The target is a fungal (Dikarya) (S)-ureidoglycine aminohydrolase cupin domain-containing protein.

Target sequence: MSNLVPLTIVKGAGFEHIPLPNGENATVADFHTTRTKTSDGPTHVTSGFYKIVAGPARPAHYTFEEAKYVLQGQVDILDEATGVTHHLVPGDYAFFPVNSKVQFSTKSEGFAFYVVTRPVKTPHPNLQGREEDVTKPKSRL

Starting minibinder sequence: GESIFERMLREFREKVKNASPEEKREIRKAYRRRLQEVVASASDEDIDKEEVLELLDELLYDSDDVTVRSYSTPSEILITVTDLDGEKFRLRLR

Structure prediction before any mutation:
Amino acid sequence: MSNLVPLTIVKGAGFEHIPLPNGENATVADFHTTRTKTSDGPTHVTSGFYKIVAGPARPAHYTFEEAKYVLQGQVDILDEATGVTHHLVPGDYAFFPVNSKVQFSTKSEGFAFYVVTRPVKTPHPNLQGREEDVTKPKSRL
Amino acid sequence: GESIFERMLREFREKVKNASPEEKREIRKAYRRRLQEVVASASDEDIDKEEVLELLDELLYDSDDVTVRSYSTPSEILITVTDLDGEKFRLRLR
């Protein structure tokens, strides 16, 4: 028995089919998760791929951290803290701190790799509506 | 009141507490099958998704004999777990 820990390798991971069931325009595809062994508290590192096509903007409110890297197409991200929409193309990177609020969209299609600090058990905020973002925008005075 | 998922998690933890690595693999496999059966037999309204996902996270923790895919859209979460023999366990949570 070896005490060494093998790597997890998924050759061709970026070419796996990611479904858009039921006419949905975005899918979050978690490929791997682990509980951290370098922290005092229970946390997770989860990674995978984000697929989005033209359709409704997808709001998200982050309760975890995310790093996202665009591999194909275009991913548009409204940063609600600044009011700026960032148009990300292949090679672009975004970091989402805890408590950030954003809206994802694209005019065509987008494909990105991500790493997040959540388990698979937590619905990804990109795909769960926020009630304040669905029907009634925040009022500014 | 302890839900069926909370009971399964408690029982799983007790069974693996002193289990060998081989016993743990078999216990995880048995509980994944049990979880799939319970979810398949229940209506969507009777399923607490957070409890199911918490149990699944525990069943997958430190497993080196499975591949996991979780596809999340606004309408559903689809999870597939594939073991070394190619046997698939699937959950659909709406």
């Amino acid at each position: 028995m070896s005490n060494l820990v093998p790597l997890t390798i998924v050759k061709g991971a970026g070419f796996e089919h990611i479904p858009l069931p039921n006419g949905e325009n975005a899918t979050v595809a978690d490929f791997h998760t682990t509980r951290t062994k370098t922290s005092d508290g229970p946390t997770h590192v989860t990674s995978g791929f984000y697929k989005i096509v033209a359709g409704p903007a997808r709001p998200a409110h982050y309760t975890f951290e995310e790093a996202k890297y665009v591999l194909q197409g275009q991913v548009d991200i409204l940063d609600e803290a600044t009011g700026v929409t960032h148009h990300l193309v292949p090679g672009d990177y975004a970091f989402f701190p805890v408590n950030s609020k954003v809206q994802f969209s694209t005019k065509s299609e987008g494909f990105a790799f991500y790493v997040v600090t959540r388990p698979v058990k937590t619905p990804h905020p990109n795909l769960q509506g926020r009630e304040e973002d669905v029907t009634k925008p925040k009022s500014r005075l | 009141g302890e839900s069926i998922f909370e009971r399964m998690l408690r029982e799983f933890r007790e069974k693996v507490k002193n289990a060998s690595p081989e016993e743990k693999r078999e216990i995880r496999k048995a509980y994944r099958r049990r979880l799939q059966e319970v979810v398949a037999s229940a209506s969507d309204e009777d399923i607490d998704k957070e409890e199911v996902l918490e149990l699944l996270d525990e069943l997958l923790y430190d497993s080196d004999d499975v591949t996991v895919r979780s596809y999340s859209t606004p309408s559903e979460i689809l999870i597939t777990v594939t073991d070394l023999d190619g046997e698939k366990f699937r959950l659909r949570l709406r």

All structures and binding effects here are model predictions, and experiments might show otherwise.

## Design 1: positions 15 and 74

With p.Lys15Arg/p.Pro74Gly installed, the binder is predicted to be about equivalent to the starting design, which remains the current lead. Position 15, in helix 1, has no steady target contact with either residue. In the loop after strand 1, Pro74 rests against the target's Glu24, Arg58 and Leu127, whereas glycine makes a backbone hydrogen bond to Glu24. That bond may offset the lost packing.

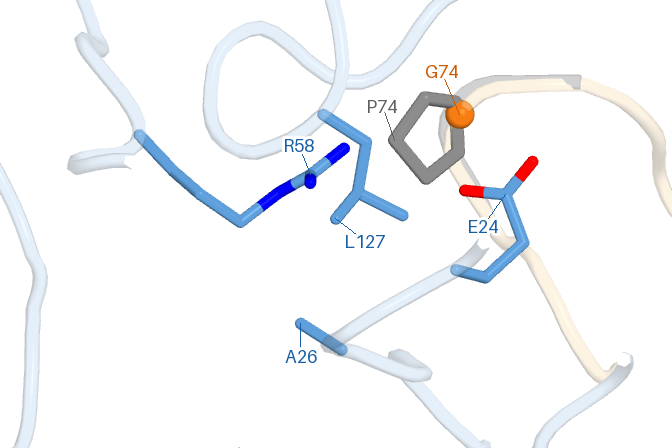
The p.Pro74Gly substitution near target residues Glu24, Arg58 and Leu127, with the old side chain in gray, the new one in orange and the target in blue. In every panel, a dashed line is a polar contact in that particular model; only those that persist from model to model count as bonds in the text.

## Design 2: positions 53 and 76

Under the p.Leu53Arg/p.Glu76Lys variant, the modelled interaction is disfavoured. Arg53, in helix 3, lies against the target's Lys121 as leucine does, but brings a like charge. In strand 2, Lys76 loses the glutamate's hydrogen bond to the target's Asn22, and the binder shifts. Either substitution could be responsible, and neither is kept.

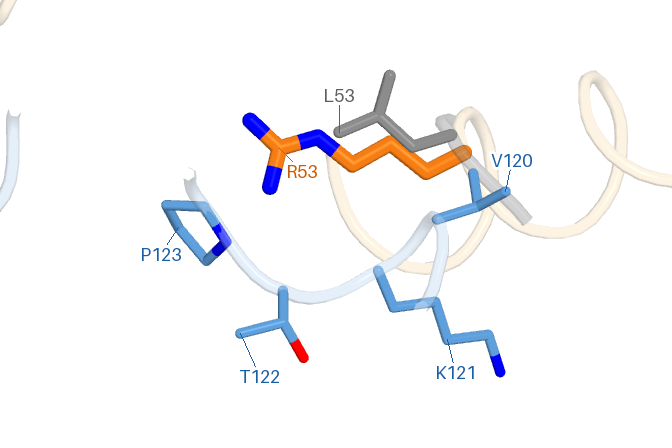
The p.Leu53Arg substitution near target residues Val120, Lys121 and Pro123.

## Design 3: position 75

Engineered into the current lead, p.Ser75Tyr greatly loosens predicted binding. The binder's loop residue Ser75 hydrogen bonds to the target's Asn22 and Glu24; with tyrosine, the binder cannot be placed reliably. A bulky ring probably cannot fit where the small hydroxyl side chain does, and serine stays.

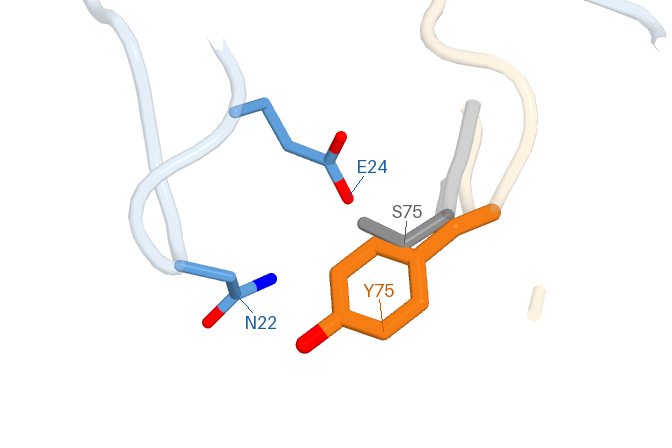
The p.Ser75Tyr variant laid onto the earlier design's pose, beside target residues Asn22 and Glu24.

## Design 4: positions 73 and 76

With p.Thr73Ser/p.Glu76Tyr installed, the binder is expected to be far inferior. In the current lead, Thr73 of strand 1 nestles against the target's Pro21, Glu24 and Thr27, while Glu76 bonds to the target's Asn22. The pair removes a methyl group and swaps a carboxylate for a ring, leaving no dependable binding orientation. Their effects cannot be separated, and both are dropped.

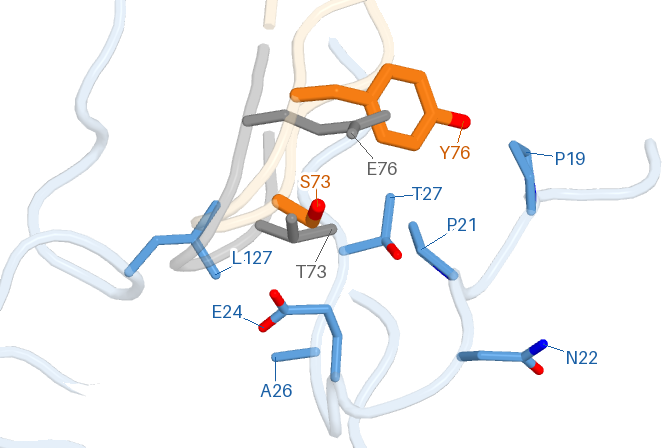
The p.Thr73Ser/p.Glu76Tyr substitutions near target residues Pro21, Asn22, Glu24 and Thr27.

## Design 5: position 73

Under the p.Thr73Asn variant, predicted binding is essentially unaffected. Asparagine keeps threonine's contact with the target's Pro21 and Glu24, gives up Thr27, and hydrogen bonds to the Pro21 backbone. The exchange of packing for a polar bond appears even, so the current lead retains threonine.

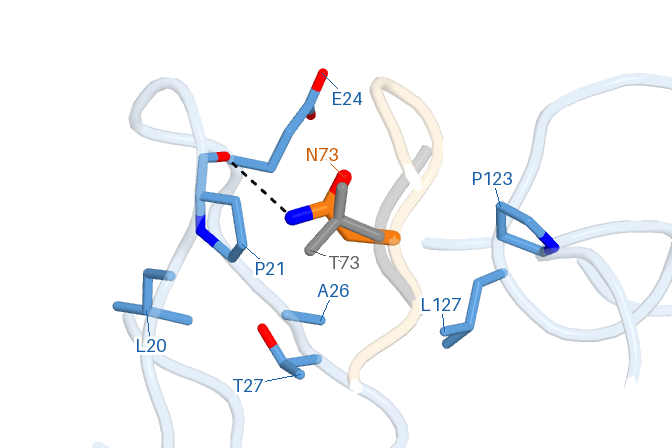
The p.Thr73Asn substitution near target residues Pro21, Glu24 and Thr27.

## Design 6: position 74

Engineered into the current lead, p.Pro74Trp tightens predicted binding. Tryptophan preserves proline's packing against the target's Arg58 and Leu127 and reaches on to Val134 and Pro137. Unlike proline, it has a backbone NH, and its backbone now bonds to the target's Glu24. The binder's Thr73 also gains a bond to Glu24, while its Lys49 and Tyr71 meet the target's Pro123 and Ile18, respectively. Broader packing and a better anchored loop plausibly explain the gain. This design becomes the current lead.

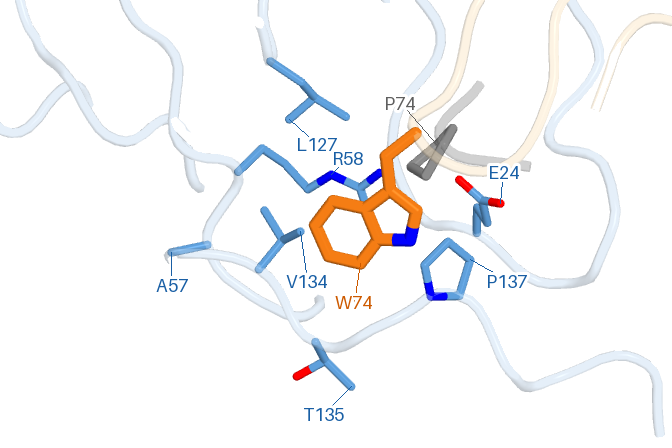
The p.Pro74Trp substitution among target residues Glu24, Arg58, Leu127, Val134 and Pro137.

## Design 7: position 53

With p.Leu53Phe installed, the binder is predicted to be roughly equivalent. Leu53 now rests on the target's Pro123, and phenylalanine covers Lys121 as well, but the binder's Glu58 loses its salt bridge to the target's Arg35. The site seems to accept either hydrophobic residue, and leucine is retained.

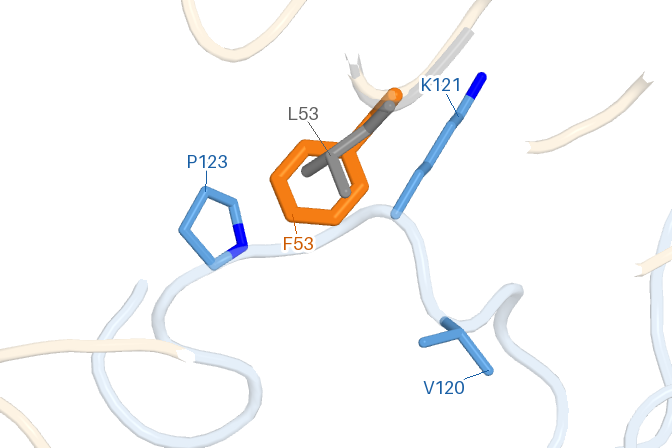
The p.Leu53Phe substitution near target residues Lys121 and Pro123.

## Design 8: position 69

Under the p.Arg69Lys variant, the computed interaction is disfavoured. Arg69, in strand 1, forms a salt bridge with the target's Glu16, lies against Phe31 and hydrogen bonds to its backbone. Lysine keeps the bridge and the packing but loses the backbone bond, and the binder shifts. Charge alone seems insufficient: arginine's branched guanidinium can engage several partners at once. Arginine stays.

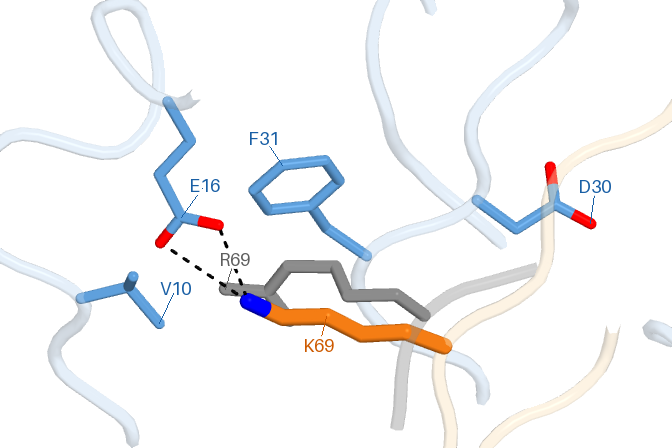
The p.Arg69Lys substitution near target residues Glu16 and Phe31.

## Design 9: position 71

Engineered into the current lead, p.Tyr71Val sharply loosens modelled binding and is discarded. From strand 1, Tyr71 spreads across the target's Ile18, Pro19, Thr27 and Ala29, whereas valine reaches only Pro19. Although hydrophobic and well suited to a strand, valine is probably too short to cover this largely nonpolar patch.

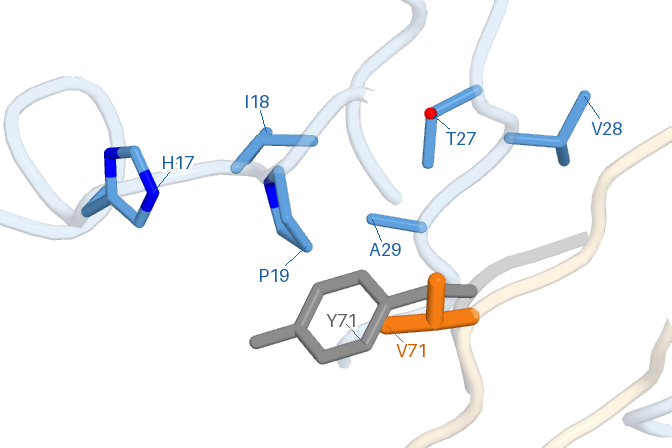
The p.Tyr71Val substitution near target residues Ile18, Pro19, Thr27 and Ala29.

## Design 10: position 57

With p.Asp57Glu installed, the binder is expected to perform about equally. In helix 3, both acids form a salt bridge with the target's Arg35 and a hydrogen bond to His44. The longer glutamate also leans on His44, without evident benefit, so the current lead keeps aspartate.

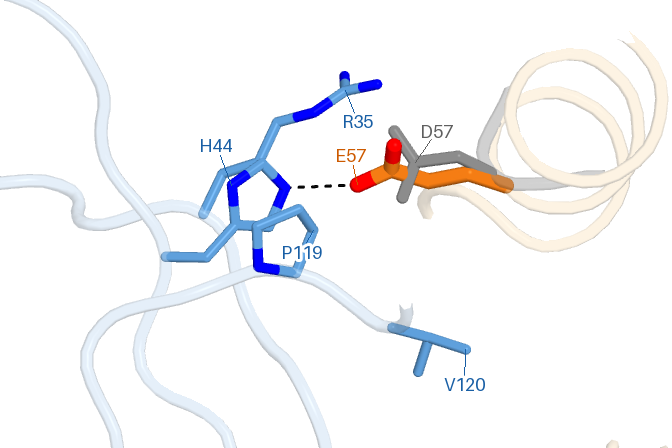
The p.Asp57Glu substitution near target residues Arg35 and His44.

## Design 11: position 57

Under the p.Asp57Tyr variant, the predicted interaction is disfavoured. Tyrosine lies against the target's Arg35 and His44, but aspartate's salt bridge and hydrogen bond both disappear. Together with the tolerance of glutamate, this suggests that the carboxylate matters more than size. Aspartate stays.

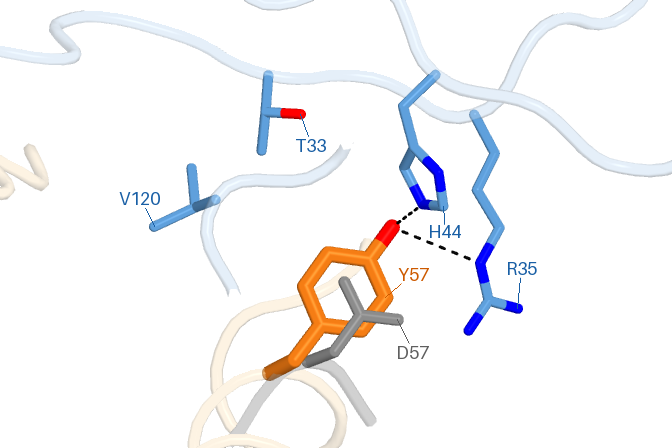
The p.Asp57Tyr substitution near target residues Arg35 and His44.

## Design 12: position 71

Engineered into the current lead, p.Tyr71Arg greatly loosens computed binding and is set aside. No reliable docking arrangement emerges. A flexible, charged side chain is presumably a poor replacement for the flat ring covering the target's Ile18, Pro19, Thr27 and Ala29.

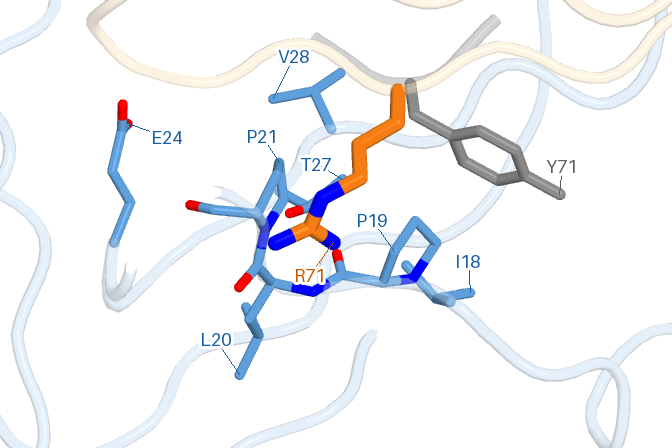
The p.Tyr71Arg variant laid onto the earlier design's pose, near target residues Ile18, Pro19 and Thr27.

## Design 13: position 71

With p.Tyr71Ser installed, the binder is predicted to be much inferior, and its placement is again uncertain. Serine offers a hydroxyl but none of the ring's surface against the target's Ile18 and Pro19, suggesting that the hydroxyl alone cannot do tyrosine's work. The current lead is unchanged.

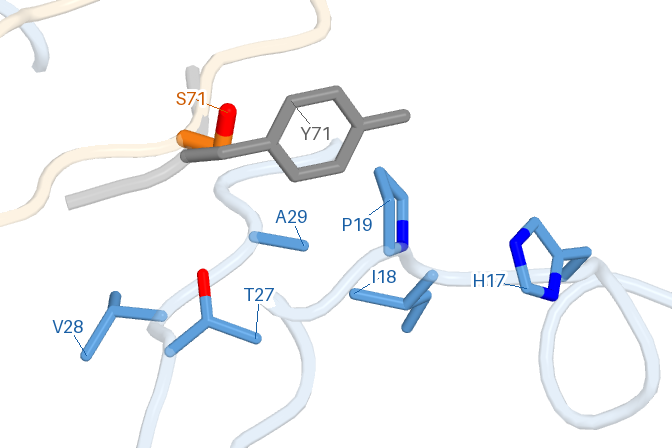
The p.Tyr71Ser substitution near target residues Ile18, Pro19, Thr27 and Ala29.

## Design 14: position 69

Under the p.Arg69Pro variant, the modelled interaction is strongly disfavoured. Proline still touches the target's Phe31 but forfeits both the bond to its backbone and the Glu16 salt bridge. The binder's Glu58 also parts from the target's Arg35. Proline thus loses more than lysine does and may distort strand 1 as well, so arginine remains.

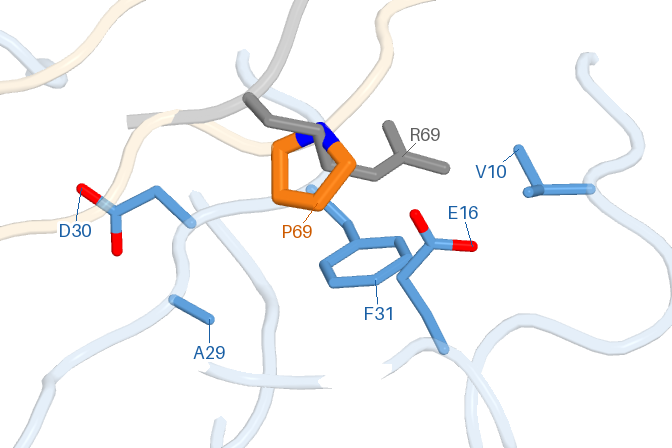
The p.Arg69Pro substitution near target residues Glu16 and Phe31.

## Design 15: positions 74 and 77

Engineered into the current lead, p.Trp74Gly/p.Ile77Phe loosens predicted binding. Glycine merely grazes the target's Glu24 and Gln128, losing tryptophan's packing and backbone bond. In strand 2, Ile77 contacts the target's Pro123, whereas phenylalanine meets Val120 and Lys121. The binder's Thr73 also loses its bond to Glu24. A less secure loop is a plausible cause, but phenylalanine may contribute, and neither substitution is kept.

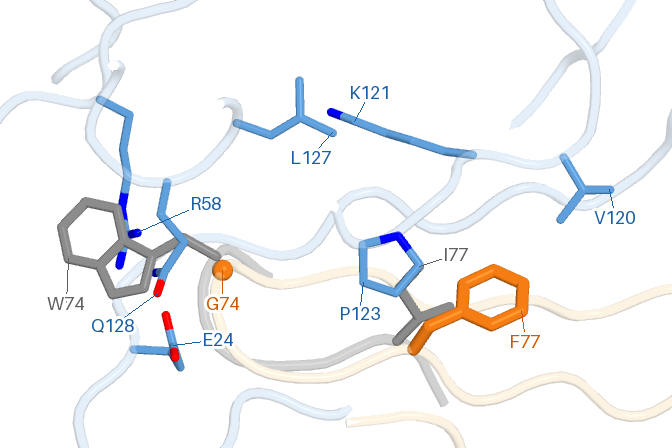
The p.Trp74Gly/p.Ile77Phe substitutions near target residues Glu24, Arg58, Val120, Lys121 and Pro123.

## Design 16: positions 74 and 80

With p.Trp74Ile/p.Thr80Val installed, the binder is predicted to be superior. Isoleucine keeps the backbone bond to the target's Glu24 and the packing against Arg58, but gives up Leu127, Val134 and Pro137. Position 80, in strand 2, has no steady target contact before or after. Elsewhere, the binder's Ser70 meets the target's Val120, while its Lys49 leaves Pro123. These contacts do not readily explain the gain, and neither substitution can be credited alone. Both enter the current lead.

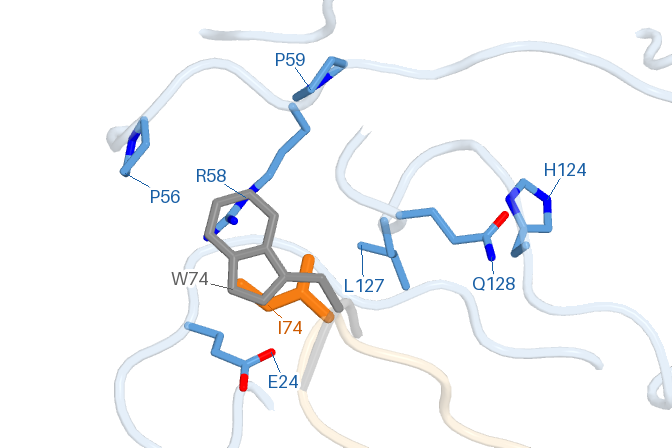
The p.Trp74Ile substitution near target residues Glu24, Arg58 and Leu127.

## Design 17: position 61

Under the p.Tyr61Arg variant, the computed interaction is heavily disfavoured. Tyr61, in the loop after helix 3, rests against the target's Arg35. Arginine instead places a positive charge beside that residue, and the binder loses both Glu58's bridge to Arg35 and Ser70's contact with Val120. Repulsion is the likely cause, and tyrosine stays.

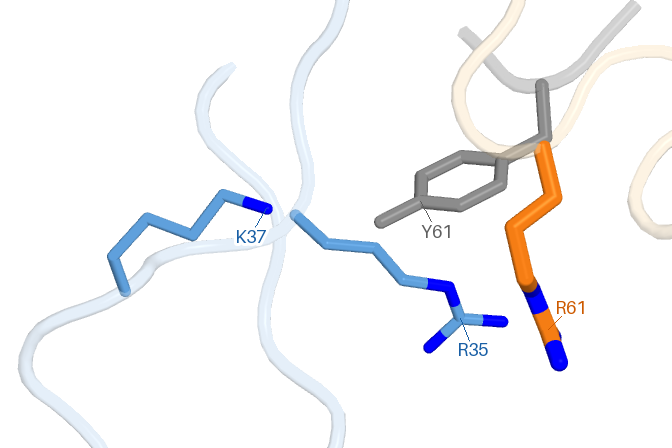
The p.Tyr61Arg substitution near target residues Arg35 and Lys37.

## Design 18: position 71

Engineered into the current lead, p.Tyr71Trp markedly loosens predicted binding and is not adopted. Tryptophan touches the same target residues as tyrosine, yet the binder shifts, separating its Ser70 from the target's Val120 and breaking its Ser75 bond to Asn22. The larger ring apparently fits only by displacing the rest of the interface.

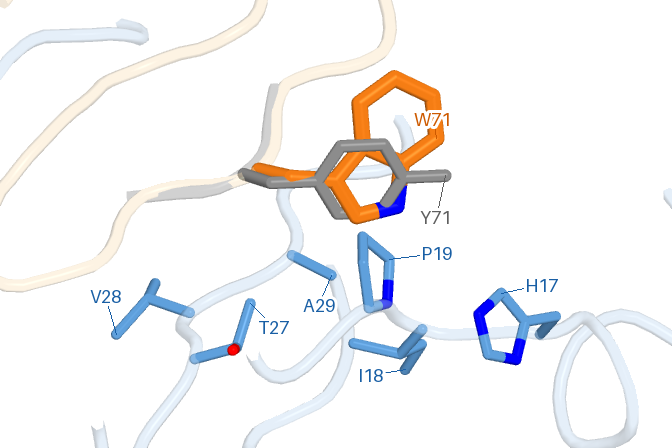
The p.Tyr71Trp substitution near target residues Ile18, Pro19, Thr27 and Ala29.

## Design 19: position 68

With p.Val68Met installed, the binder is expected to be superior. Val68, in strand 1, only brushes the target's Asp30 and Phe31. Methionine extends to His32 and Val120, and the binder's Asp57 settles against the target's His44. The longer, flexible side chain probably fills space that valine cannot reach, and it is carried forward.

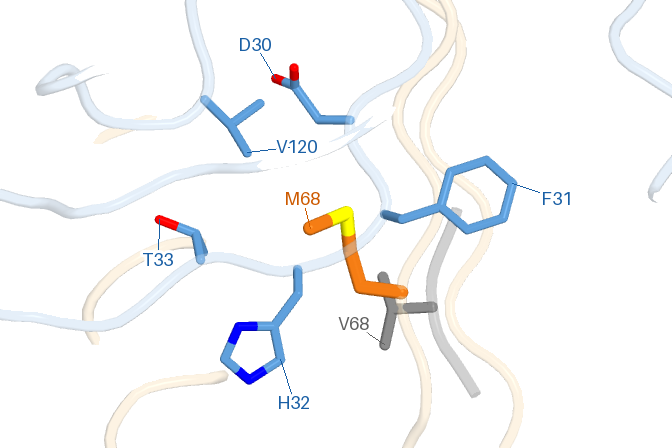
The p.Val68Met substitution near target residues Asp30, Phe31, His32 and Val120.

## What the predictions favour

Design 19 is the best overall. It carries p.Val68Met/p.Pro74Ile/p.Thr80Val, has a confidently modelled interface and is predicted to bind far better than the starting design.

Final sequence: GESIFERMLREFREKVKNASPEEKREIRKAYRRRLQEVVASASDEDIDKEEVLELLDELLYDSDDVTMRSYSTISEILIVVTDLDGEKFRLRLR

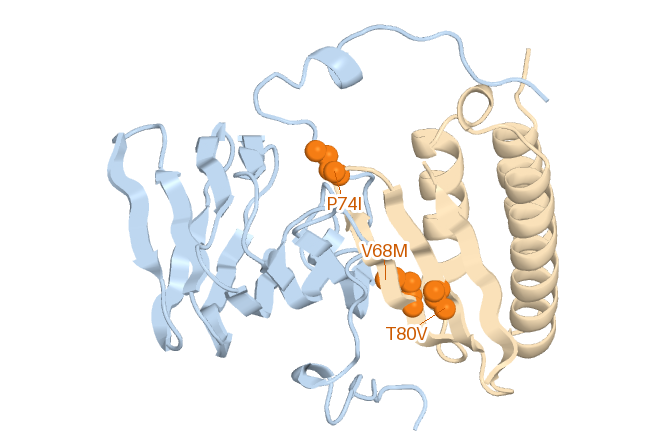
The final complex, with the target in pale blue, the binder in pale orange and the side chains that differ from the start as orange spheres.

The predictions favour a binder built around strand 1, whose Ser70 and Ser72 pair backbone to backbone with the target's Asp30 and Val28. Along it, methionine at 68 reaches the target's His32 and Val120, arginine at 69 engages Glu16 and Phe31, and tyrosine at 71 covers the patch around Pro19. Lysine and proline fare worse at 69, and every replacement tried at 71, whether smaller, larger or charged, is heavily penalised.

Near the target's Glu24, the models accept threonine or asparagine at binder position 73 and prefer serine to tyrosine at 75. Position 74 does well with a sizeable hydrophobic residue that packs against the target's Arg58 and bonds to Glu24 through its backbone, although isoleucine's advantage is seen only alongside the binder's Val80.

Around the target's Arg35, the predictions favour an acid at binder position 57 and tyrosine at 61; losing that acid or adding a positive charge at 61 is best avoided. Binder position 53 accepts leucine or phenylalanine. The final model also places the binder's Ser3, Ile4, Glu6 and Asp46 against the target's Ser139 to Leu141 tail, but no substitution tests those contacts.